Substitutions in a nanobody against a DUF4176 protein

A loop tryptophan, lying against the nanobody's CDR3, marks the binding site on this DUF4176 domain-containing protein from Bacillaceae. The structures and each substitution's effect on binding are computational predictions, not measurements.

Target sequence: MVKIEVEKETLLPIGSVVRFKSWEQLVMIYGRKQMDSKTKEEWDYVACYYPIGNISTEYNLFFNHEHVSEIVFTGYINDEEIKLSEDLKR

Starting nanobody: EVQLVESGGRLVRTGGSLRLSCAASGFTISDYIMGWFRQAPGKEREVVAAIARSGSSTWHADFVKGRFTISRDNAKNTVYLQMNSLKPEDTAVYYCAAFPPRYDAGPSIYWGQGTQVTVSS

Structure prediction before any mutation:
């Protein structure tokens, strides 16, 4: 780690649709900085599979920002979202 | 070796019924969302139905609602699609797929090779 080069990365807004390398299926982010209650690990994102959506908590997918290879759609950004994104960096 | 193998596809008449099976080997489906997809010649693959890891809830596309039912038997490592009131437009190759609950639970979405369903007039 280079301490002076470490920036807290701005997380994608909820509603963003992304895909991972080697996966054809799209996912839509609906939560950020969420704990998987089964493993007790925190993840950058919780998402659902697109277009099916989040039918229940048993349809969750957890991943981190570095896993994203393509942003197909960036979610809605307003002043409230910008403020929350800054708070999540901290 | 991870494998999903669909079976049960065949030729049936309009109004008929079929039950598709998808047997998994090399991994346990109990942690995976399972789904059925279909692809007709010259068309994009489309989602037909999905089922939660425990089987506690299901989702079905509007074009099959009331006619098709997804189910799973985690003890047999198998997922099913009961297809009733079949129509010619249901003709397609049907695929099952397993979707990881976390990025690191598996390297990718697992897909089967497909089973052909043909519905004649």
């Amino acid at each position: 780690m280079v301490k002076i080069e470490v920036e807290k990365e701005t997380l994608l807004p909820i509603g963003s649709v992304v895909r991972f390398k080697s996966w054809e299926q799209l996912v839509m982010i609906y939560g950020r900085k969420q704990m998987d209650s089964k493993t007790k690990e925190e993840w950058d994102y919780v998402a659902c599979y697109y277009p099916i959506g989040n039918i229940s908590t048993e349809y969750n997918l957890f991943f981190n920002h570095e896993h994203v290879s393509e942003i197909v759609f960036t979610g809605y950004i307003n002043d409230e979202e910008i403020k929350l994104s800054e708070d999540l960096k901290r | 070796e991870v494998q999903l193998v669909e079976s049960g596809g065949r030729l049936v008449r309009t109004g008929g019924s079929l039950r598709l099976s998808c047997a998994a080997s090399g991994f346990t489906i109990s942690d995976y969302i399972m789904g059925w997809f279909r692809q007709a010649p010259g068309k994009e693959r489309e989602v037909v139905a999905a089922i939660a890891r425990s089987g506690s809830s299901t989702w079905h596309a509007d074009f099959v609602k009331g006619r098709f039912t997804i189910s799973r038997d985690n003890a047999k490592n198998t997922v099913y699609l009961q297809m009733n009131s079949l129509k010619p437009e249901d003709t397609a190759v049907y695929y099952c797929a397993a979707f990881p609950p976390r990025y690191d639970a598996g390297p990718s979405i697992y897909w089967g090779q497909g089973t052909q369903v043909t519905v004649s007039s």

Numbering runs sequentially along each chain, without an antibody scheme. In the computed starting complex, the binder's CDR3 spans target W23, Y49 and F62, while CDR2 lies along target E58 and Y59. Each variant is made from the best design so far, called the reference, and compared with it.

1. F to W at position 99 with Y to R at position 103, both in CDR3, is disfavored by the calculation. In the reference, binder F99 rests against target Q25 and Y49, and binder Y103 sits among target F20, F63 and H67 while pairing its backbone with target F62. The variant cannot be placed reliably on the target, so neither the larger ring nor the new charge can be singled out.

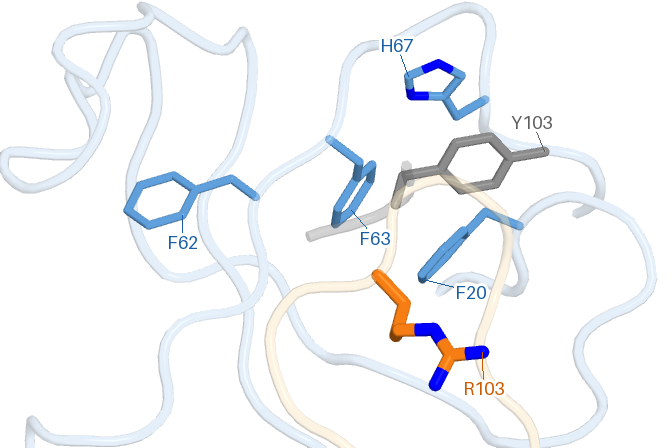
Y to R at position 103, with the old side chain in gray, the new one in orange, and target F20, F62, F63 and H67 in blue. The close-ups each come from a single predicted structure, whose polar contacts are dashed; the description keeps to bonds found in a majority of the models.

2. P to S at position 107 is expected to give a stronger binder, and this variant becomes the reference. The CDR3 proline has no consistent target contact, and serine only grazes target W23. Binder R102 and Y103 even lose their packing against target T39 and F63, respectively. The contacts do not explain the gain, though removing proline's backbone restriction may let the loop settle more comfortably.

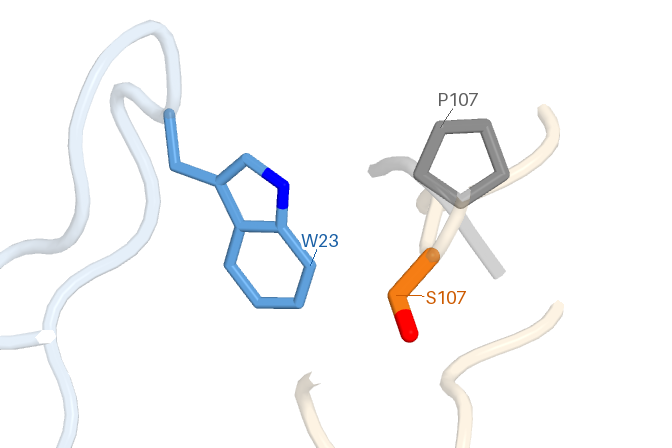
P to S at position 107, beside target W23.

3. S to K at position 56 with T to V at position 58 leaves predicted binding about the same, so the reference stays. In CDR2, binder S56 hydrogen-bonds to target E58, whereas lysine hardly reaches it. Binder position 58 skims target Y59 with either side chain, and binder S57 trades a hydrogen bond to that tyrosine for packing. Placing a positive charge near a glutamate does not guarantee a salt bridge.

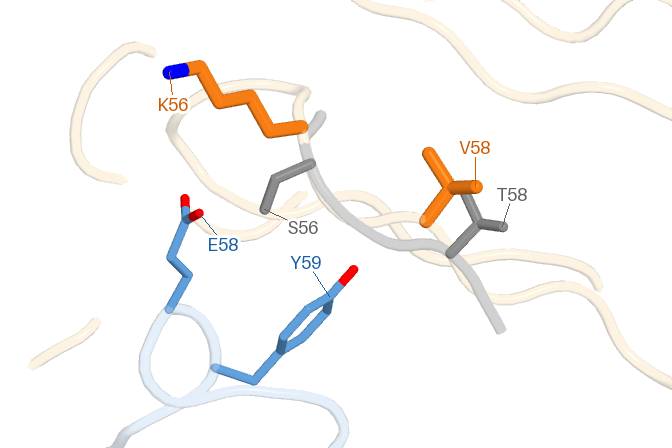
S to K at position 56 and T to V at position 58, with target E58 and Y59.

4. The calculation disfavors I to Y at position 33 combined with I to L at position 109. Binder position 33, in CDR1, still lies against target Y49 and Y59, and position 109, in CDR3, still meets target W23 and Q25. Since the partners are unchanged, the cost may lie in side-chain shape, but this pair alone cannot show where.

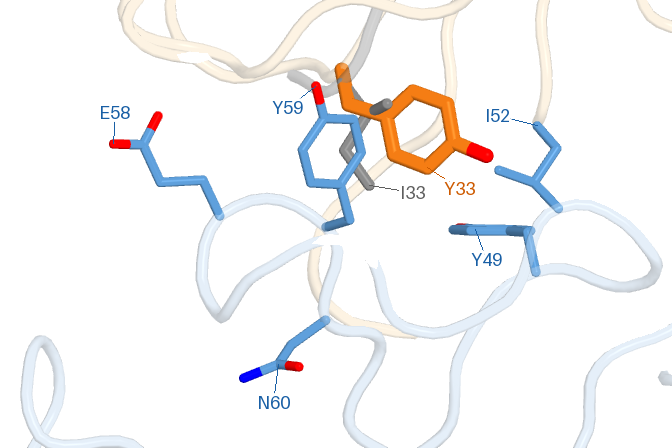
I to Y at position 33, among target Y49, I52, E58, Y59 and N60.

5. With S to Q at position 108 and I to F at position 109, a weaker binder is expected. Glutamine, like serine, only brushes target W23. Phenylalanine keeps the isoleucine's contacts with target W23 and Q25 and extends to Y49, while binder framework residue V47 picks up target P51. The added contacts bring no net benefit, perhaps because the bulkier pair fits less well.

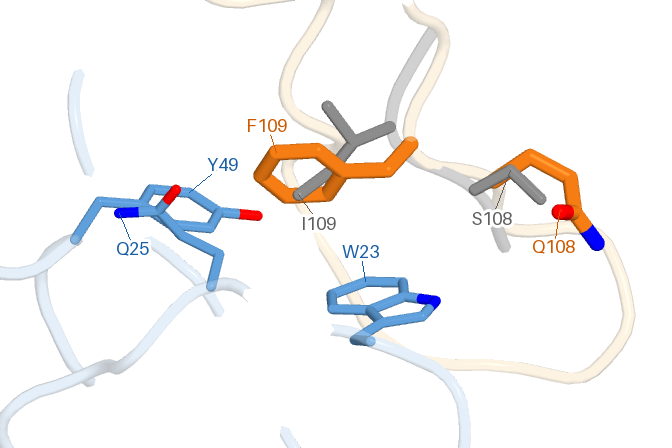
S to Q at position 108 and I to F at position 109, near target W23, Q25 and Y49.

6. F to I at position 99 plus I to M at position 109 is also computed to bind more weakly. Binder I99 keeps target Y49 but exchanges Q25 for W23, and methionine retains the partners of position 109. Farther off, binder I33 leaves target Y49 and binder S54 loses its hydrogen bonds to target E58. New contacts from binder S57 and Y103 apparently do not compensate.

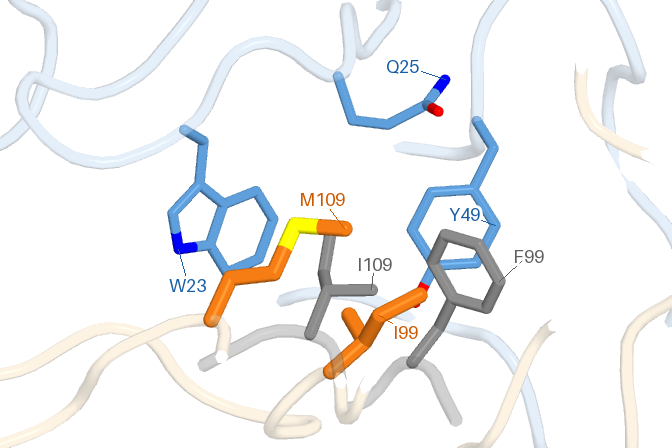
F to I at position 99 and I to M at position 109, with target W23, Q25 and Y49.

7. S to H at position 54 is disfavored by the calculation. This CDR2 serine holds target E58 through both backbone and side-chain hydrogen bonds, which histidine gives up for a bond to target K38. A small hydroxyl seems better suited to cradling the carboxylate than a larger ring.

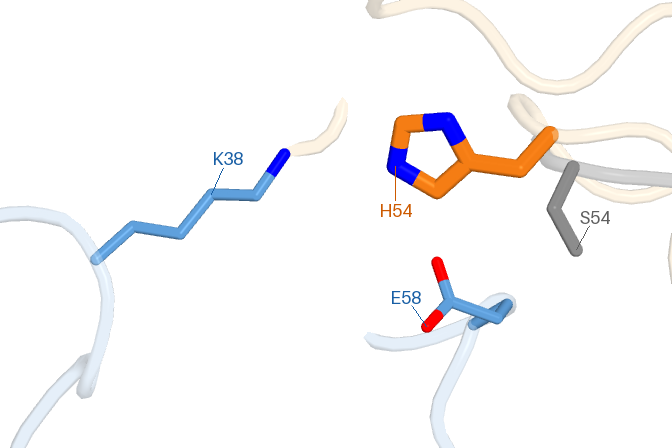
S to H at position 54, with target K38 and E58.

8. I to E at position 33 yields a weaker predicted binder. Packing against target Y49 and Y59 gives way to a hydrogen bond with target N60. Binder A52 also loses its hold on target E58 and Y59, while binder S57 gains contacts with target I55 and S56. A charged side chain is probably a poor replacement for hydrocarbon against these aromatic rings.

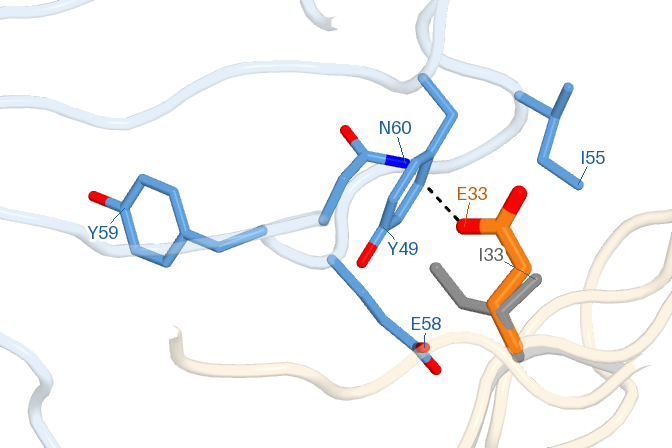
I to E at position 33, among target Y49, I55, E58, Y59 and N60.

9. Pairing D to R at position 31 with I to K at position 109 lowers the expected binding strength. Binder D31, in CDR1, forms a salt bridge with target K38, and binder I109 covers target W23 and Q25. Neither replacement keeps a stable contact. Charge reversal and lost nonpolar packing are both plausible causes.

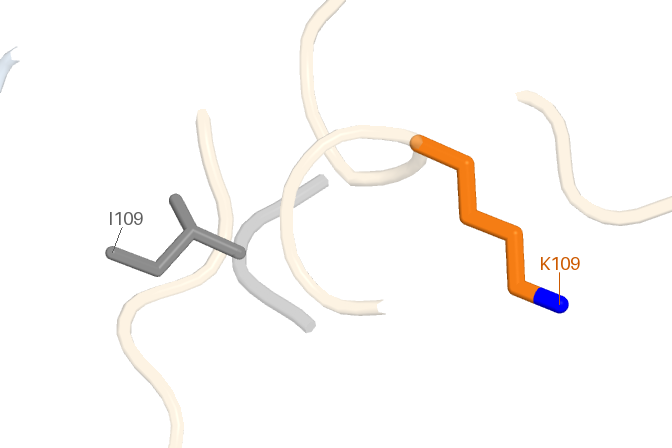
I to K at position 109, with the old binder laid onto the new pose and no target residue near enough to draw.

10. F to T at position 99 is strongly disfavored by the calculation. Threonine touches target W23 and Y49, where phenylalanine meets Q25 and Y49. Backbone hydrogen bonds also disappear between binder P100 and target Y49, and between binder S54 and target E58. This suggests that the phenyl ring helps seat both loops.

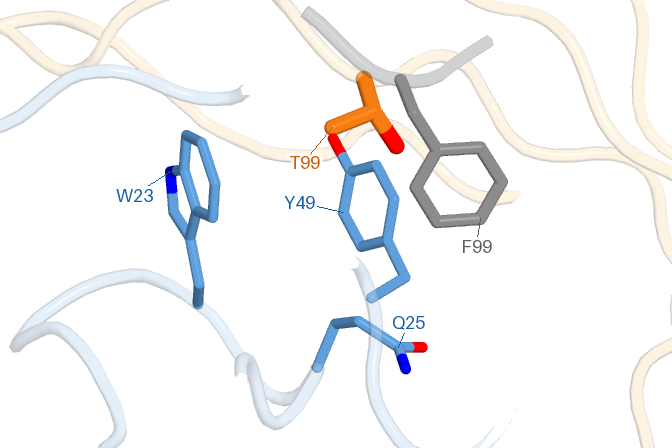
F to T at position 99, near target W23, Q25 and Y49.

11. A to G at position 52 together with S to D at position 57 is favored by the calculation, and both enter the reference. Glycine sheds alanine's packing on target E58 and Y59 but keeps the backbone bond to Y59, and binder A50 and I51 gain backbone bonds to that same tyrosine. Aspartate exchanges serine's side-chain bond to target Y59 for hydrogen bonding and packing with target S56, despite the nearby like charge of target E58. Removing a methyl group may let the tyrosine approach the CDR2 backbone, though the two effects are not separated.

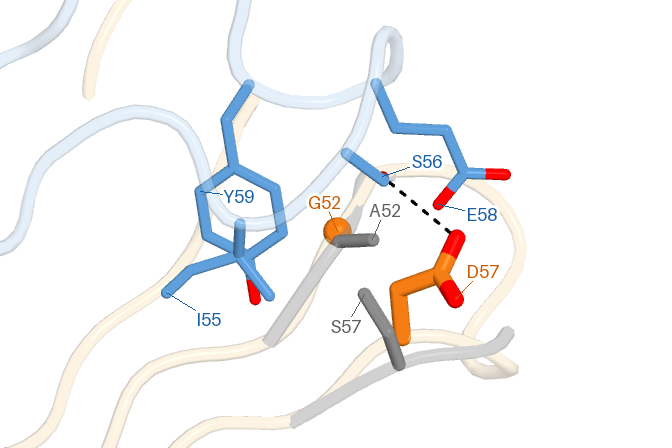
A to G at position 52 and S to D at position 57, with target I55, S56, E58 and Y59.

12. D to L at position 57 with R to L at position 102 is expected to be a far weaker binder. In the reference, binder D57 bonds to target S56, while CDR3 residue R102 forms a salt bridge with target D36 and lies along target W43 and F62. A leucine side chain can supply neither polar interaction, but no dependable model of this complex emerges to show what happens instead.

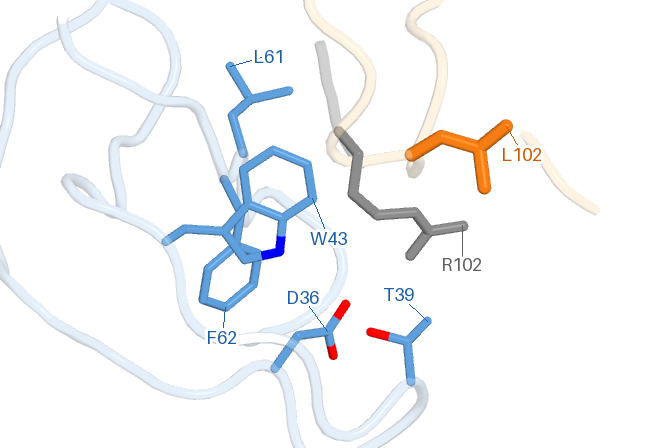
R to L at position 102, among target D36, T39, W43, L61 and F62.

13. R to W at position 53 with D to S at position 57 is favored by the calculation and becomes the reference. Tryptophan keeps arginine's backbone bond and packing with target E58. The restored serine still bonds to target S56, without putting a negative charge beside target E58. Binder S56 regains its bond to that glutamate and binder S107 gains a backbone bond to target W23, although binder I51 loses its bond to target Y59. Relief of repulsion may contribute, as may the new ring.

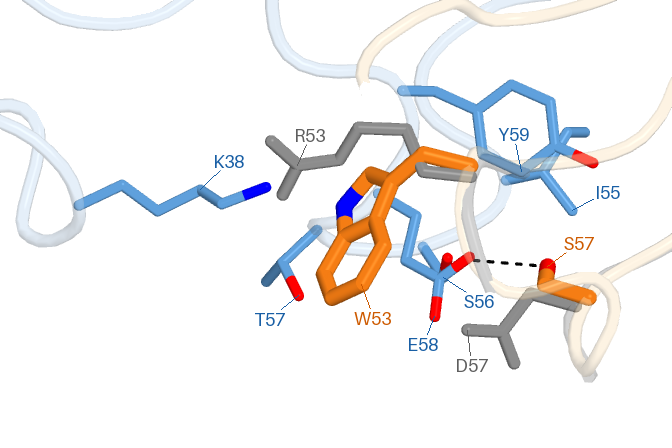
R to W at position 53 and D to S at position 57, with target K38, S56, E58 and Y59.

14. Y to Q at position 103 sharply weakens predicted binding. Glutamine keeps the contacts with target F20, W23, F62 and H67, and even adds packing with F63 and a backbone bond to H67. Binder S107, however, loses its bond to target W23. The contacts alone hardly explain so large a drop, but a broad ring may fill this aromatic patch better than a flexible amide.

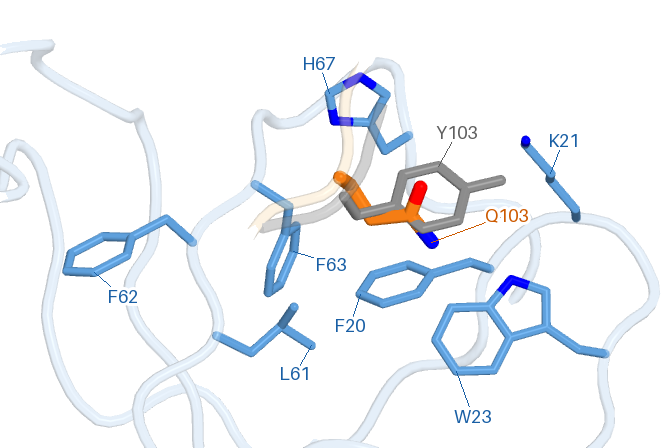
Y to Q at position 103, among target F20, W23, F62, F63 and H67.

15. S to L at position 57 is heavily disfavored by the calculation. Leucine keeps the backbone bond to target Y59 and presses against target S56 and E58. The hydrogen bond to target S56 is lost, as is the one from binder S56 to target E58, so nonpolar bulk appears to disrupt this polar network. Leucine here could therefore explain much of variant 12, leaving the role of binder R102 uncertain.

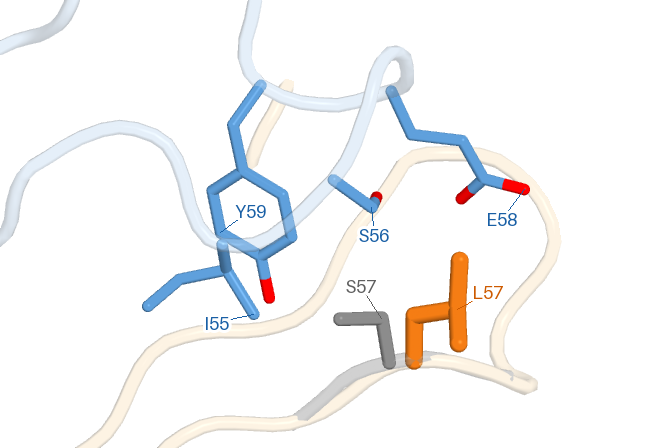
S to L at position 57, with target I55, S56, E58 and Y59.

16. I to Y at position 33, now alone, is roughly neutral in the calculation and is not carried forward. Tyrosine meets target Y49 and Y59 just as isoleucine does. Binder S57 gains a hydrogen bond to target Y59, while binder V47 parts from target I52. This points toward leucine at position 109 as the liability in variant 4, although the reference has since changed.

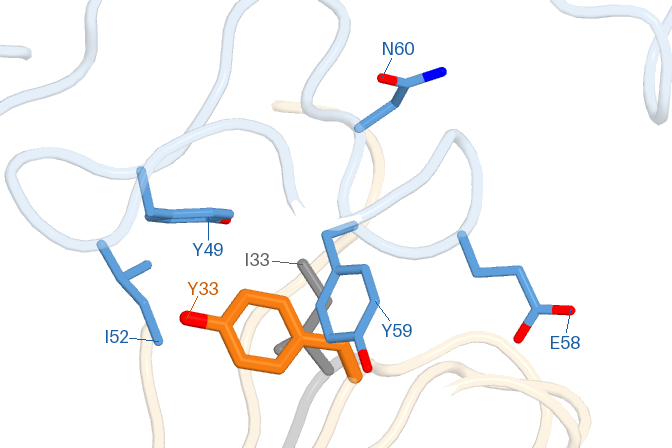
I to Y at position 33, near target Y49, I52, E58, Y59 and N60.

The best design overall is variant 13, which differs from the start by A to G at position 52, R to W at position 53 and P to S at position 107. It is expected to be a far stronger binder than the starting nanobody, and its interface is modelled with confidence.

Final nanobody: EVQLVESGGRLVRTGGSLRLSCAASGFTISDYIMGWFRQAPGKEREVVAAIGWSGSSTWHADFVKGRFTISRDNAKNTVYLQMNSLKPEDTAVYYCAAFPPRYDAGSSIYWGQGTQVTVSS

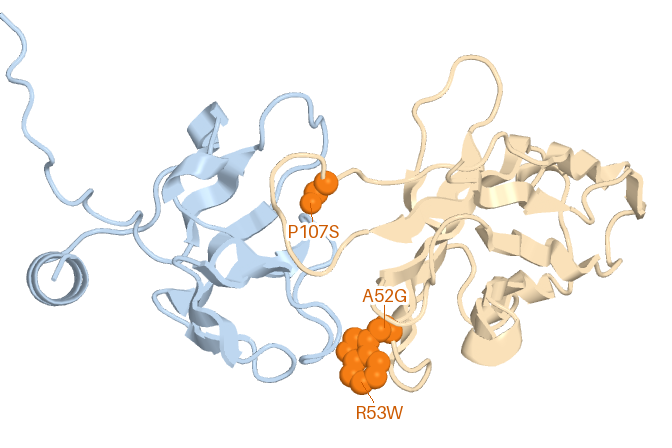
The whole final complex, with the target in pale blue, the binder in pale orange and the side chains that differ from the start as orange spheres.

Against the target's aromatic surface, the predictions favor well-shaped nonpolar and aromatic groups. Binder F99 on target Y49 and binder Y103 among target F20, W23 and H67 have the clearest support. Binder position 33 accepts isoleucine or tyrosine, and serine is preferred to proline at 107. Isoleucine is the safest choice at 109, although its replacements all come paired with other substitutions. The same caveat applies to keeping the salt bridges from binder D31 to target K38 and from binder R102 to target D36.

Around target E58 and Y59, the predictions favor small hydrogen-bonding residues in CDR2, especially serine at binder positions 54 and 57, in combination with glycine at 52 and tryptophan at 53. Binder positions 56 and 58 appear more tolerant. The calculations argue against glutamate at binder position 33, histidine at 54, leucine at 57 and removing the rings at 99 or 103, even when the replacement touches more of the target.